Reading an antibody interface on a Crp-type helix-turn-helix domain

The surface this antibody covers is largely helical, bordered by short strands and loops, and rich in arginine, with acidic and nonpolar side chains in between. It belongs to an HTH crp-type domain-containing protein from a Gemmatimonadota bacterium. The binder is an Fv, a pair of heavy and light variable domains. All the structures and outcomes that follow are computed predictions, and none has been checked by experiment.

Target sequence: MSRRLRRVDEKVGSLVLLDVNGRVAQLLLDLADEAGSDKITRRLTHHTIAQMIGSSRETVSRTMRELVDRGYIEISRREILIRDRAALEASAGRS

Starting design: VH: EVQLVQSGPELKKPGASVKVSCKASGYTSTSKRMNWVRQAPGQGLEWMGWIRTDTGKTTYADDFKGRFVFSLDTSVSTAYLQISSLKAEDTAVYYCERSFLYGNWGQGTLVTVSS VL: DIQVTQSPSSLSASVGDRVTITCITSTDDLTYLNWYQQKPGKVPKLLISGASFLQPGVPSRFSGSGSGTDFTLTISSLQPEDVATYYCLQDNYLLATFGQGTKVEIK

The predicted pose of the binder on its target:
């Protein structure tokens, strides 16, 4: 009960205070936590991510590309793998 | 800003091998993907594949699986493209490029294969 | 394989004309699309990244738009220095594919 409600409260607070980079990072961490895995297999597009965090598809596309280039995540065949969770948490303000 | 400096032009006979170098000069700490792109005379751009400079992991486009090998020497910040068993149709300019994010292209290396 | 269809293959227009080049991709998944300009004997130059982000130093007459599988490069008022071949590039984080190219000429 308390852990689940606390996580929801942290998500709302983080999304309000974060830039797009942080909001994308927070979303990916939340999806991974819900799945119990660093592999996110839920179908996502840049468009759906943009809708979820209140940004444009183009801004999300560039942000995701930078995360992959830095090695924080890996994307293959629509699967998103968190490669450096600590770095992604830092981007989301969770650390 | 990163600059990519490639080795000079090569003239080879069919059946030989060639190794093209791409040296990153300046500061290189942020971009981890090095792409290779081919352009045959009068033709369009062809993506050949990439190598990750942090892990050495490679991916090749289907048409470039086999005779084309990407490698790294991180001690001198250099990526390599090796082409074995050269054919006349390998005559082209070969470019290295970083990540497709910022427009960092090498100057190109002309490889000419003729008997 | 991922397919990219770029059109037209060539065009001829007058100085001041609006020019539109289209790139259609075979998939809508997590994709990143760039536009490049290449003049004869020169390396390709990145104009637009991520469908719509104009690169520093690129004239504002160039713009990019599109979503899903349909992407457009527009030159609002063609100039003589814009004579070149233009390429789109689709990158899905594993594989990348260039369009066939569009040669732009002045009438």
């Amino acid at each position: 009960m308390s852990r689940r409600l606390r996580r929801v409260d942290e998500k709302v607070g983080s999304l309000v205070l974060l830039d797009v980079n942080g909001r994308v990072a927070q979303l990916l961490l939340d999806l991974a936590d819900e799945a119990g895995s660093d592999k996110i297999t839920r179908r996502l597009t840049h468009h759906t991510i943009a809708q979820m965090i209140g940004s444009s598809r183009e801004t999300v596309s560039r942000t995701m590309r930078e995360l992959v280039d830095r090695g924080y995540i890996e994307i293959s065949r629509r699967e998103i793998l968190i490669r450096d969770r600590a770095a992604l948490e830092a981007s989301a303000g969770r650390s | 800003e990163v600059q990519l400096v490639q080795s000079g032009p090569e003239l080879k006979k069919p059946g030989a091998s060639v190794k093209v170098s791409c040296k990153a000069s300046g500061y290189t700490s942020t971009s981890k993907r090095m792409n290779w792109v081919r352009q045959a005379p009068g033709q369009g751009l062809e993506w050949m594949g990439w190598i990750r400079t942090d892990t050495g992991k490679t991916t090749y486009a289907d048409d470039f699986k086999g005779r084309f090998v990407f490698s790294l020497d991180t001690s001198v910040s250099t990526a390599y493209l090796q082409i074995s068993s050269l054919k006349a149709e390998d005559t082209a300019v070969y470019y290295c490029e970083r990540s497709f994010l910022y427009g960092n292209w090498g100057q190109g290396t002309l490889v000419t294969v003729s008997s | 394989d991922i397919q990219v269809t770029q059109s037209p293959s060539s065009l001829s227009a007058s100085v001041g004309d609006r020019v539109t080049i289209t790139c259609i991709t075979s998939t809508d998944d997590l994709t990143y699309l760039n536009w490049y300009q290449q003049k004869p004997g020169k390396v390709p130059k990145l104009l637009i990244s991520g469908a719509s982000f104009l690169q520093p130093g690129v004239p504002s007459r160039f713009s990019g738009s599109g979503s899903g599988t349909d992407f457009t490069l527009t030159i609002s008022s063609l100039q003589p220095e814009d004579v070149a071949t233009y390429y789109c590039l689709q990158d899905n984080y594993l594989l990348a594919t260039f369009g066939q190219g569009t040669k732009v000429e002045i009438k």

Numbering is sequential along each chain and follows no antibody scheme. Binder residues are marked heavy or light, and all others belong to the target.

In the starting model, light Leu30 and light Tyr93 rest against His46, Ile75 and their neighbors, while light Tyr32 and light Phe53 lie along the helix bearing Arg62. Light Asp29 forms a salt bridge with Arg78, and light Asp91 with Arg65. The heavy chain meets the end of that helix around Asp69, and heavy Lys57 pairs with Glu74. Each variant is built on the running best, which is initially this design.

With heavy S99M and heavy L101A, the binder is predicted to bind the target far less tightly. Both sit in CDR-H3, where heavy Ser99 hydrogen-bonds to Arg65 through its backbone and heavy Leu101 lies against Arg65 and Asp69. The variant cannot be placed reliably on the target. Alanine may leave a gap, or methionine may crowd the loop, but a joint change cannot tell us which.

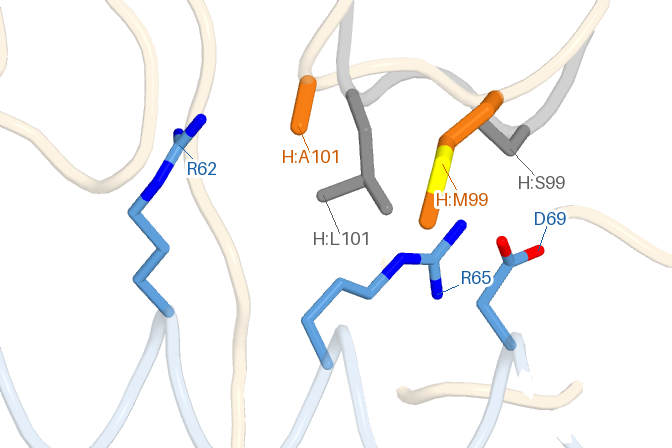
Heavy S99M and L101A laid onto the earlier design's pose near Arg62, Arg65 and Asp69, with old side chains gray, new ones orange and target residues blue. Throughout, dashed lines are the polar contacts of just the one model drawn; some don't hold up in repeat predictions, and the text doesn't count them.

Judged against the running best, the heavy F100N variant's predicted hold on the target is looser. Heavy Phe100, in CDR-H3, only grazes Arg65, yet with asparagine there the model finds no dependable binding position. So faint a contact does not explain the loss, and an effect on the loop's shape is one possibility.

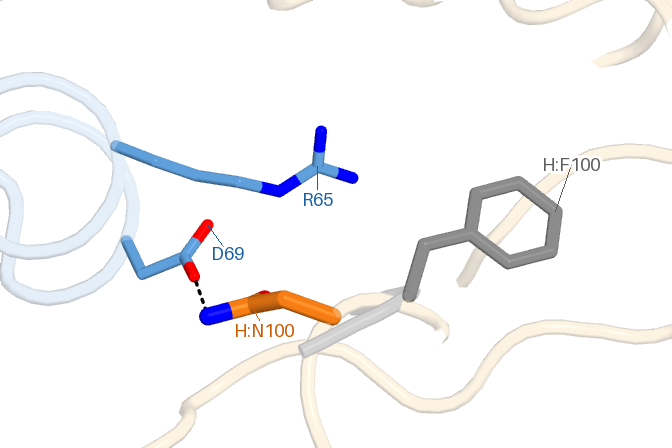
Heavy F100N, shown with Arg65 and Asp69.

Once heavy K32R is in the sequence, affinity is expected to be essentially unchanged. Heavy Lys32, in CDR-H1, hydrogen-bonds to Asp69 through its backbone. Arginine instead lies against Asp69 and Arg70 and hydrogen-bonds to the Arg70 backbone. Exchanging one long cation for another seems an even trade, and the lysine stays.

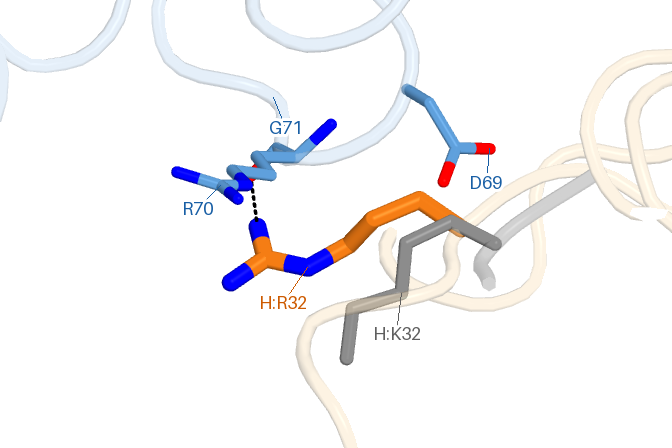
Heavy K32R, shown with Asp69, Arg70 and Gly71.

With light G50F, the binder is predicted to bind the target far more tightly. Light Gly50, in CDR-L2, has no side chain and hardly reaches Arg57 and Glu58. Phenylalanine lies against Ser61, Arg62 and Arg65, while light Tyr32 gives up its packing on the first two. Arginine has a nonpolar stem and a flat, charged head, both good partners for an aromatic ring, which probably accounts for much of the gain. Elsewhere, light Asp29 adds a salt bridge to Arg43, light Leu30 reaches Leu44, and heavy Ser99 hydrogen-bonds to Asp69. This variant becomes the running best.

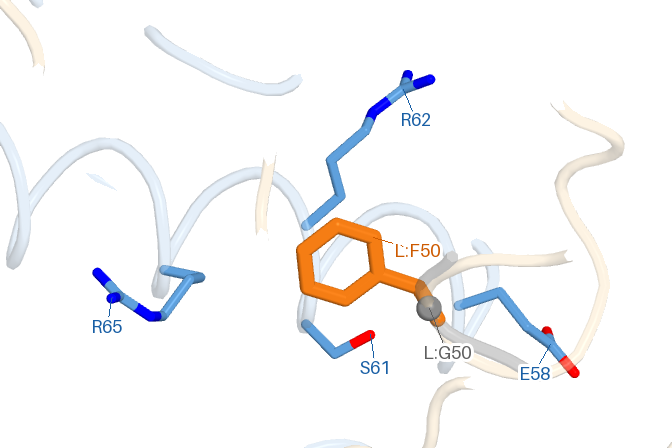
Light G50F, shown with Glu58, Ser61, Arg62 and Arg65.

Judged against the running best, the heavy F100K variant's modelled hold on the target is firmer. Heavy Phe100 by now has no consistent contact, and lysine merely brushes Arg65. Light Asp28 gains a salt bridge with Arg43, but heavy Ser99 loses its hydrogen bonds to Arg65 and Asp69, and heavy Leu101 leaves Arg65. These mixed shifts do not clearly explain the gain, nor why lysine helps where asparagine hurts. The substitution is carried forward.

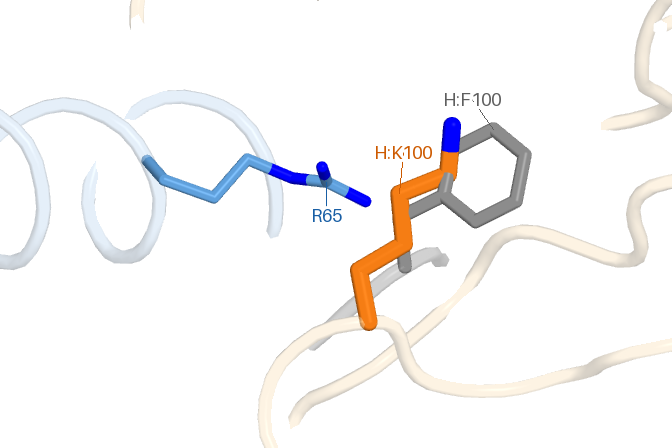
Heavy F100K, shown with Arg65.

Once heavy K57A and light Y32L are in the sequence, predicted affinity is far lower. Heavy Lys57, in CDR-H2, supplies the salt bridge to Glu74, and light Tyr32, in CDR-L1, both packs against and hydrogen-bonds to Arg65. Alanine has no charge, leucine has neither ring nor hydroxyl, and no trustworthy complex emerges. Either loss could be responsible.

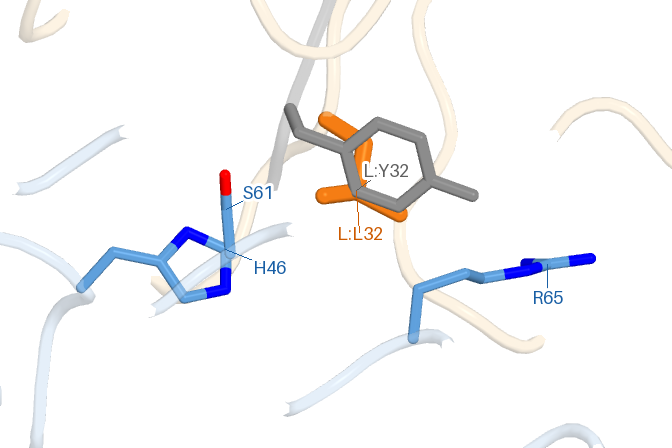
Light Y32L, shown with His46, Ser61 and Arg65.

With light D29A and light L30Y, the binder is expected to bind the target far less tightly. In CDR-L1, light Asp29 pairs with Arg78, and light Leu30 nestles among Leu44, Thr45, His46, Ile75 and Ile80. In the variant the antibody sits differently, with the tyrosine against Arg23 and the alanine making no lasting contact. The missing charge, a ring too bulky for the leucine's niche, or both may dislodge it.

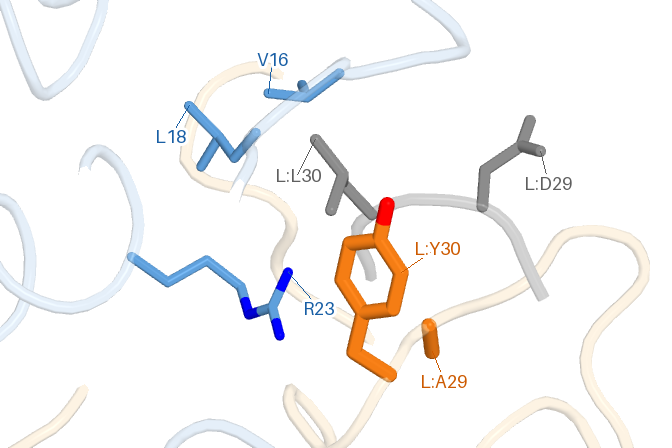
Light D29A and L30Y near Val16, Leu18 and Arg23, with the old binder laid onto the variant's pose.

Judged against the running best, the light L30V variant's computed hold on the target is far looser. The model no longer settles on a position for the antibody. Valine is still nonpolar, but it is shorter and branches next to the backbone, so it probably cannot reach into the niche by Leu44 and Ile80 as leucine does. Even a conservative substitution can be costly where the fit is close.

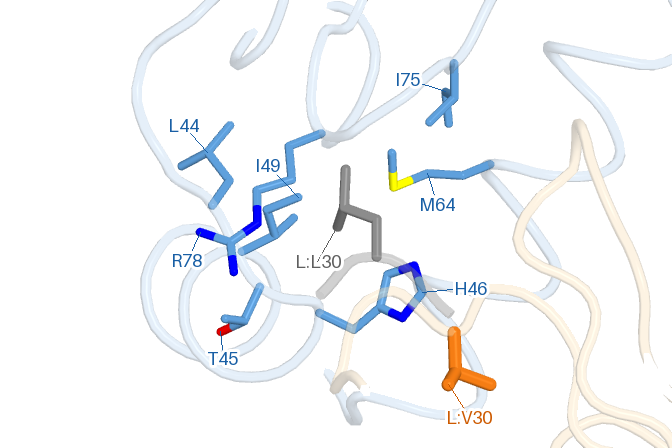
Light L30V laid onto the earlier design's pose, near Leu44, Thr45, His46, Met64 and Ile75.

Once light D29E is in the sequence, affinity is predicted to be lower. Glutamate keeps the salt bridge to Arg78 and also pairs with Arg43, which looks attractive in isolation. However, light Asp28 loses its own bridge to Arg43, and light Leu30 trades Ile75 for Arg78. The longer acid appears to take over its neighbor's partner and unsettle the loop.

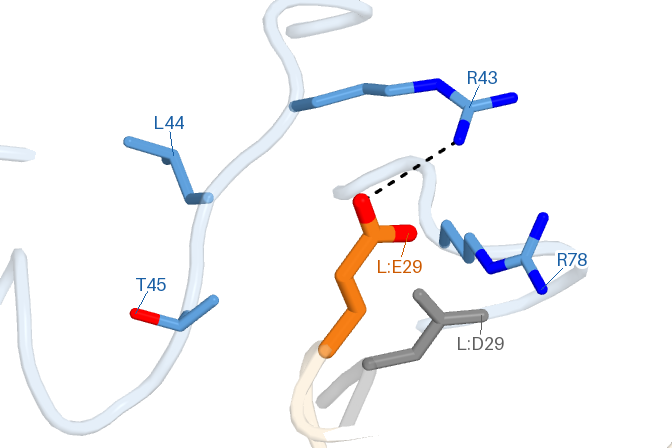
Light D29E, shown with Arg43, Leu44, Thr45 and Arg78.

With light L30M and light L94N, the binder is predicted to bind the target about as tightly. Methionine keeps the packing on Leu44, Thr45 and His46, though not on Ile75 and Ile80. At light 94, in CDR-L3, both leucine and asparagine only skim Ile75 and Ser76. Among other shifts, light Ser67 gains a hydrogen bond to Arg57 and light Asp28 loses Arg43. A long, flexible nonpolar side chain seems tolerable at light 30, at least in this pairing, but neither substitution is kept.

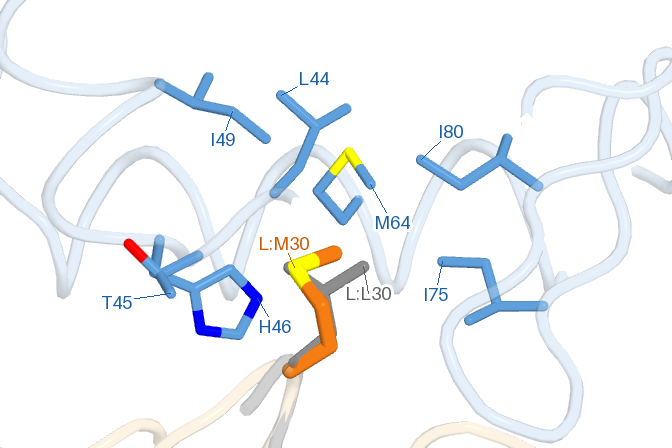
Light L30M, shown with Leu44, Thr45, His46, Ile75 and Ile80.

Judged against the running best, the light D28W variant's predicted hold on the target is far looser. Light Asp28, in CDR-L1, forms a salt bridge with Arg43, and with tryptophan in its place the binding position becomes uncertain. Since the previous variant loses that bridge at little net cost, the large ring may do harm beyond removing the charge.

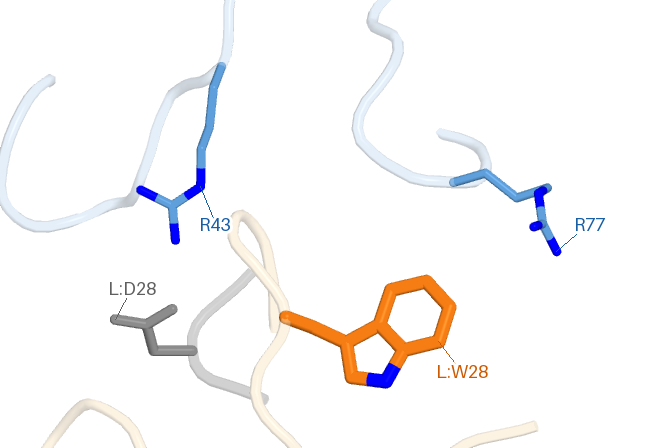
Light D28W laid onto the earlier design's pose, near Arg43 and Arg77.

Once light F50D and light Y93R are in the sequence, computed affinity is far lower. Light Phe50 covers Ser61, Arg62 and Arg65. Light Tyr93, in CDR-L3, packs against His46, Met64, Arg65, Val68 and Ile75, and hydrogen-bonds to His46 and the Ser61 backbone. The variant yields no credible complex. Aspartate offers little packing surface, and arginine would bring positive charge into a partly nonpolar site beside Arg65, though their effects cannot be separated here.

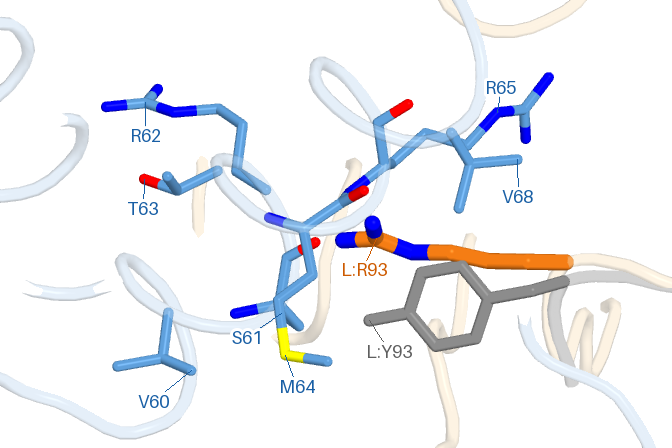
Light Y93R laid onto the earlier design's pose, near Ser61, Met64, Arg65 and Val68.

With heavy K32P and light N92D, the binder is predicted to bind the target more tightly. Heavy Lys32 at this stage scarcely meets Asp69, whereas proline packs against it. Light 92, in CDR-L3, remains at the fringe of Ile75 as either residue. Proline may stiffen CDR-H1, and both substitutions make the binder more negative against a basic surface, but neither can be credited alone. The pair joins the running best.

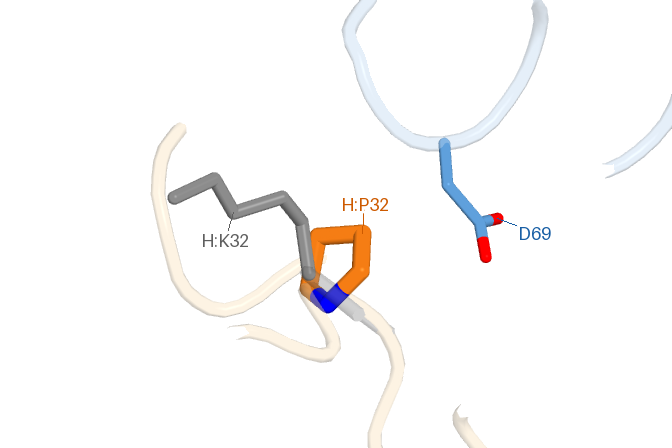
Heavy K32P, shown with Asp69.

Judged against the running best, the light F50G variant's modelled hold on the target is far looser. This reversion strips the ring from Ser61, Arg62 and Arg65, and the antibody can no longer be positioned with confidence. Adding and removing the phenylalanine give opposite results in different backgrounds, which is good evidence that the ring itself matters.

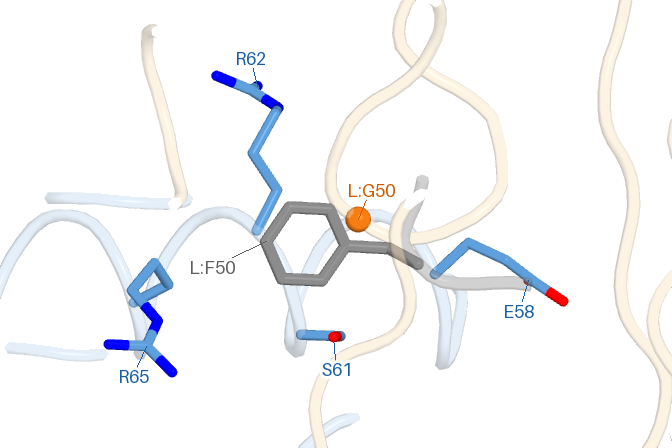
Light F50G, shown with Glu58, Ser61, Arg62 and Arg65.

Once heavy P32Y is in the sequence, affinity is expected to be lower. Tyrosine makes only glancing contact with Asp69, where proline sits snugly, and new packing of light Tyr32 on Arg65 does not compensate. Proline's compact ring or constrained backbone may suit this spot better than a large aromatic group.

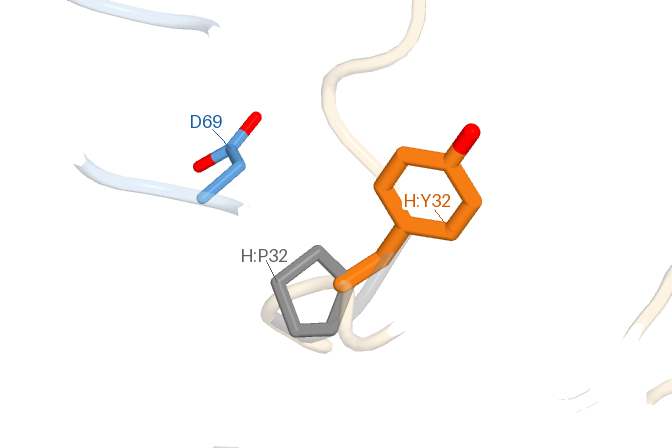
Heavy P32Y, shown with Asp69.

With heavy S99Q, the binder is predicted to bind the target about as tightly. Heavy Ser99 now has just a faint contact with Arg65, and glutamine has no persistent contact at all. The position seems to contribute little directly in this background, and serine is retained.

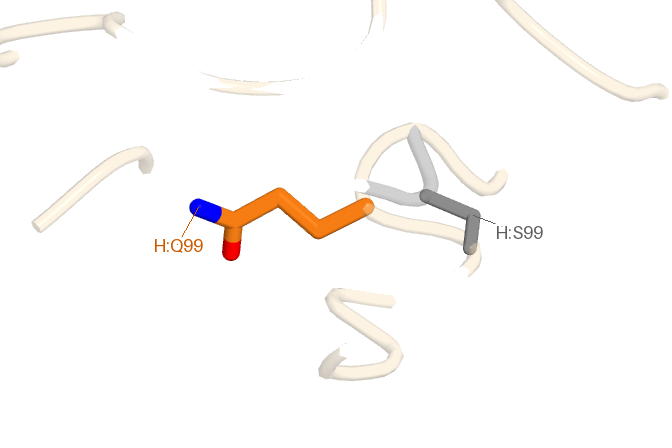
Heavy S99Q, with no target residue close enough to be drawn.

Judged against the running best, the variant with light S52D and light F53R has a looser predicted hold on the target. In CDR-L2, light Ser52 hardly contacts Glu58, while aspartate packs against it and pairs with Arg57. Light Phe53 lies across Glu58, Thr59 and Arg62, while arginine pairs with Glu58, loses Thr59 and puts positive charge beside Arg62. Packing is also lost at light Leu30, light Tyr32 and light Ser67. The new salt bridges apparently fail to offset the repulsion and poorer fit.

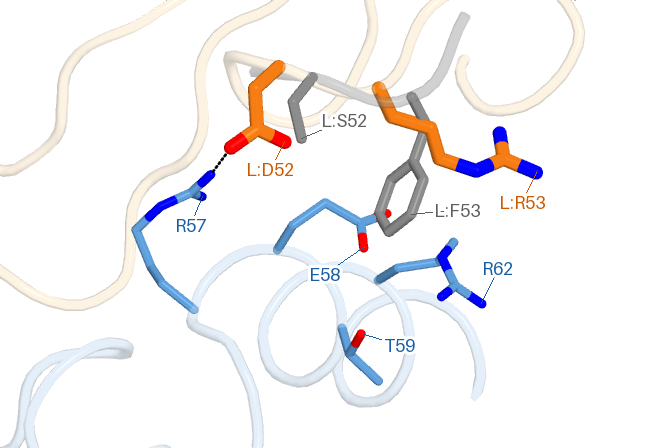
Light S52D and F53R, shown with Arg57, Glu58, Thr59 and Arg62.

The best design overall therefore carries light G50F, heavy F100K, heavy K32P and light N92D. It is predicted to bind far more tightly than the starting design, and its interface is modelled with confidence.

Final design: VH: EVQLVQSGPELKKPGASVKVSCKASGYTSTSPRMNWVRQAPGQGLEWMGWIRTDTGKTTYADDFKGRFVFSLDTSVSTAYLQISSLKAEDTAVYYCERSKLYGNWGQGTLVTVSS VL: DIQVTQSPSSLSASVGDRVTITCITSTDDLTYLNWYQQKPGKVPKLLISFASFLQPGVPSRFSGSGSGTDFTLTISSLQPEDVATYYCLQDDYLLATFGQGTKVEIK

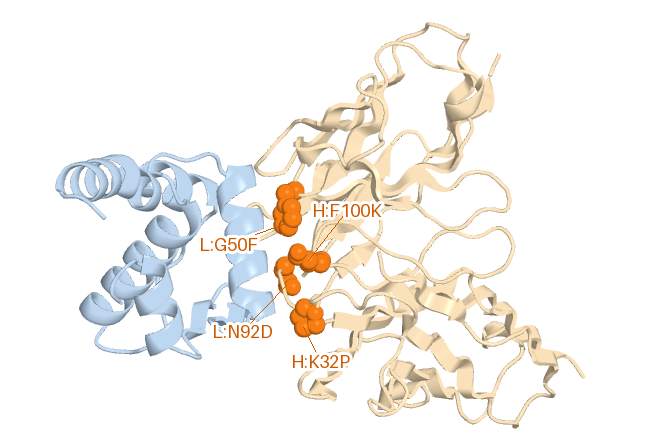
The whole final complex, with the target pale blue, the binder pale orange and side chains that differ from the start as orange spheres.

For this target, the predictions favor an interface carried mainly by the light chain, with aromatic rings along the arginine-rich helix. Phenylalanine at light 50, over Ser61, Arg62 and Arg65, has the clearest support. Light Tyr32, light Phe53 and light Tyr93 also look worth keeping, although each is changed only alongside another substitution. Light 30 calls for a nonpolar side chain with leucine's reach into the niche by Leu44, His46 and Ile80. Aspartates at light 28 and 29 suit Arg43 and Arg78, and light Asp91, though untested, pairs with Arg65.

On the heavy chain, the predictions favor proline at 32 against Asp69 and, for unclear reasons, lysine at 100. Heavy Lys57, opposite Glu74, and heavy Leu101, which ends up on Arg62, are prudent to retain. The predictions argue against shortening light Leu30, lengthening light Asp29, putting bulky rings at light 28 or heavy 32, and exchanging well-packed aromatics for charges, even when those charges make new salt bridges.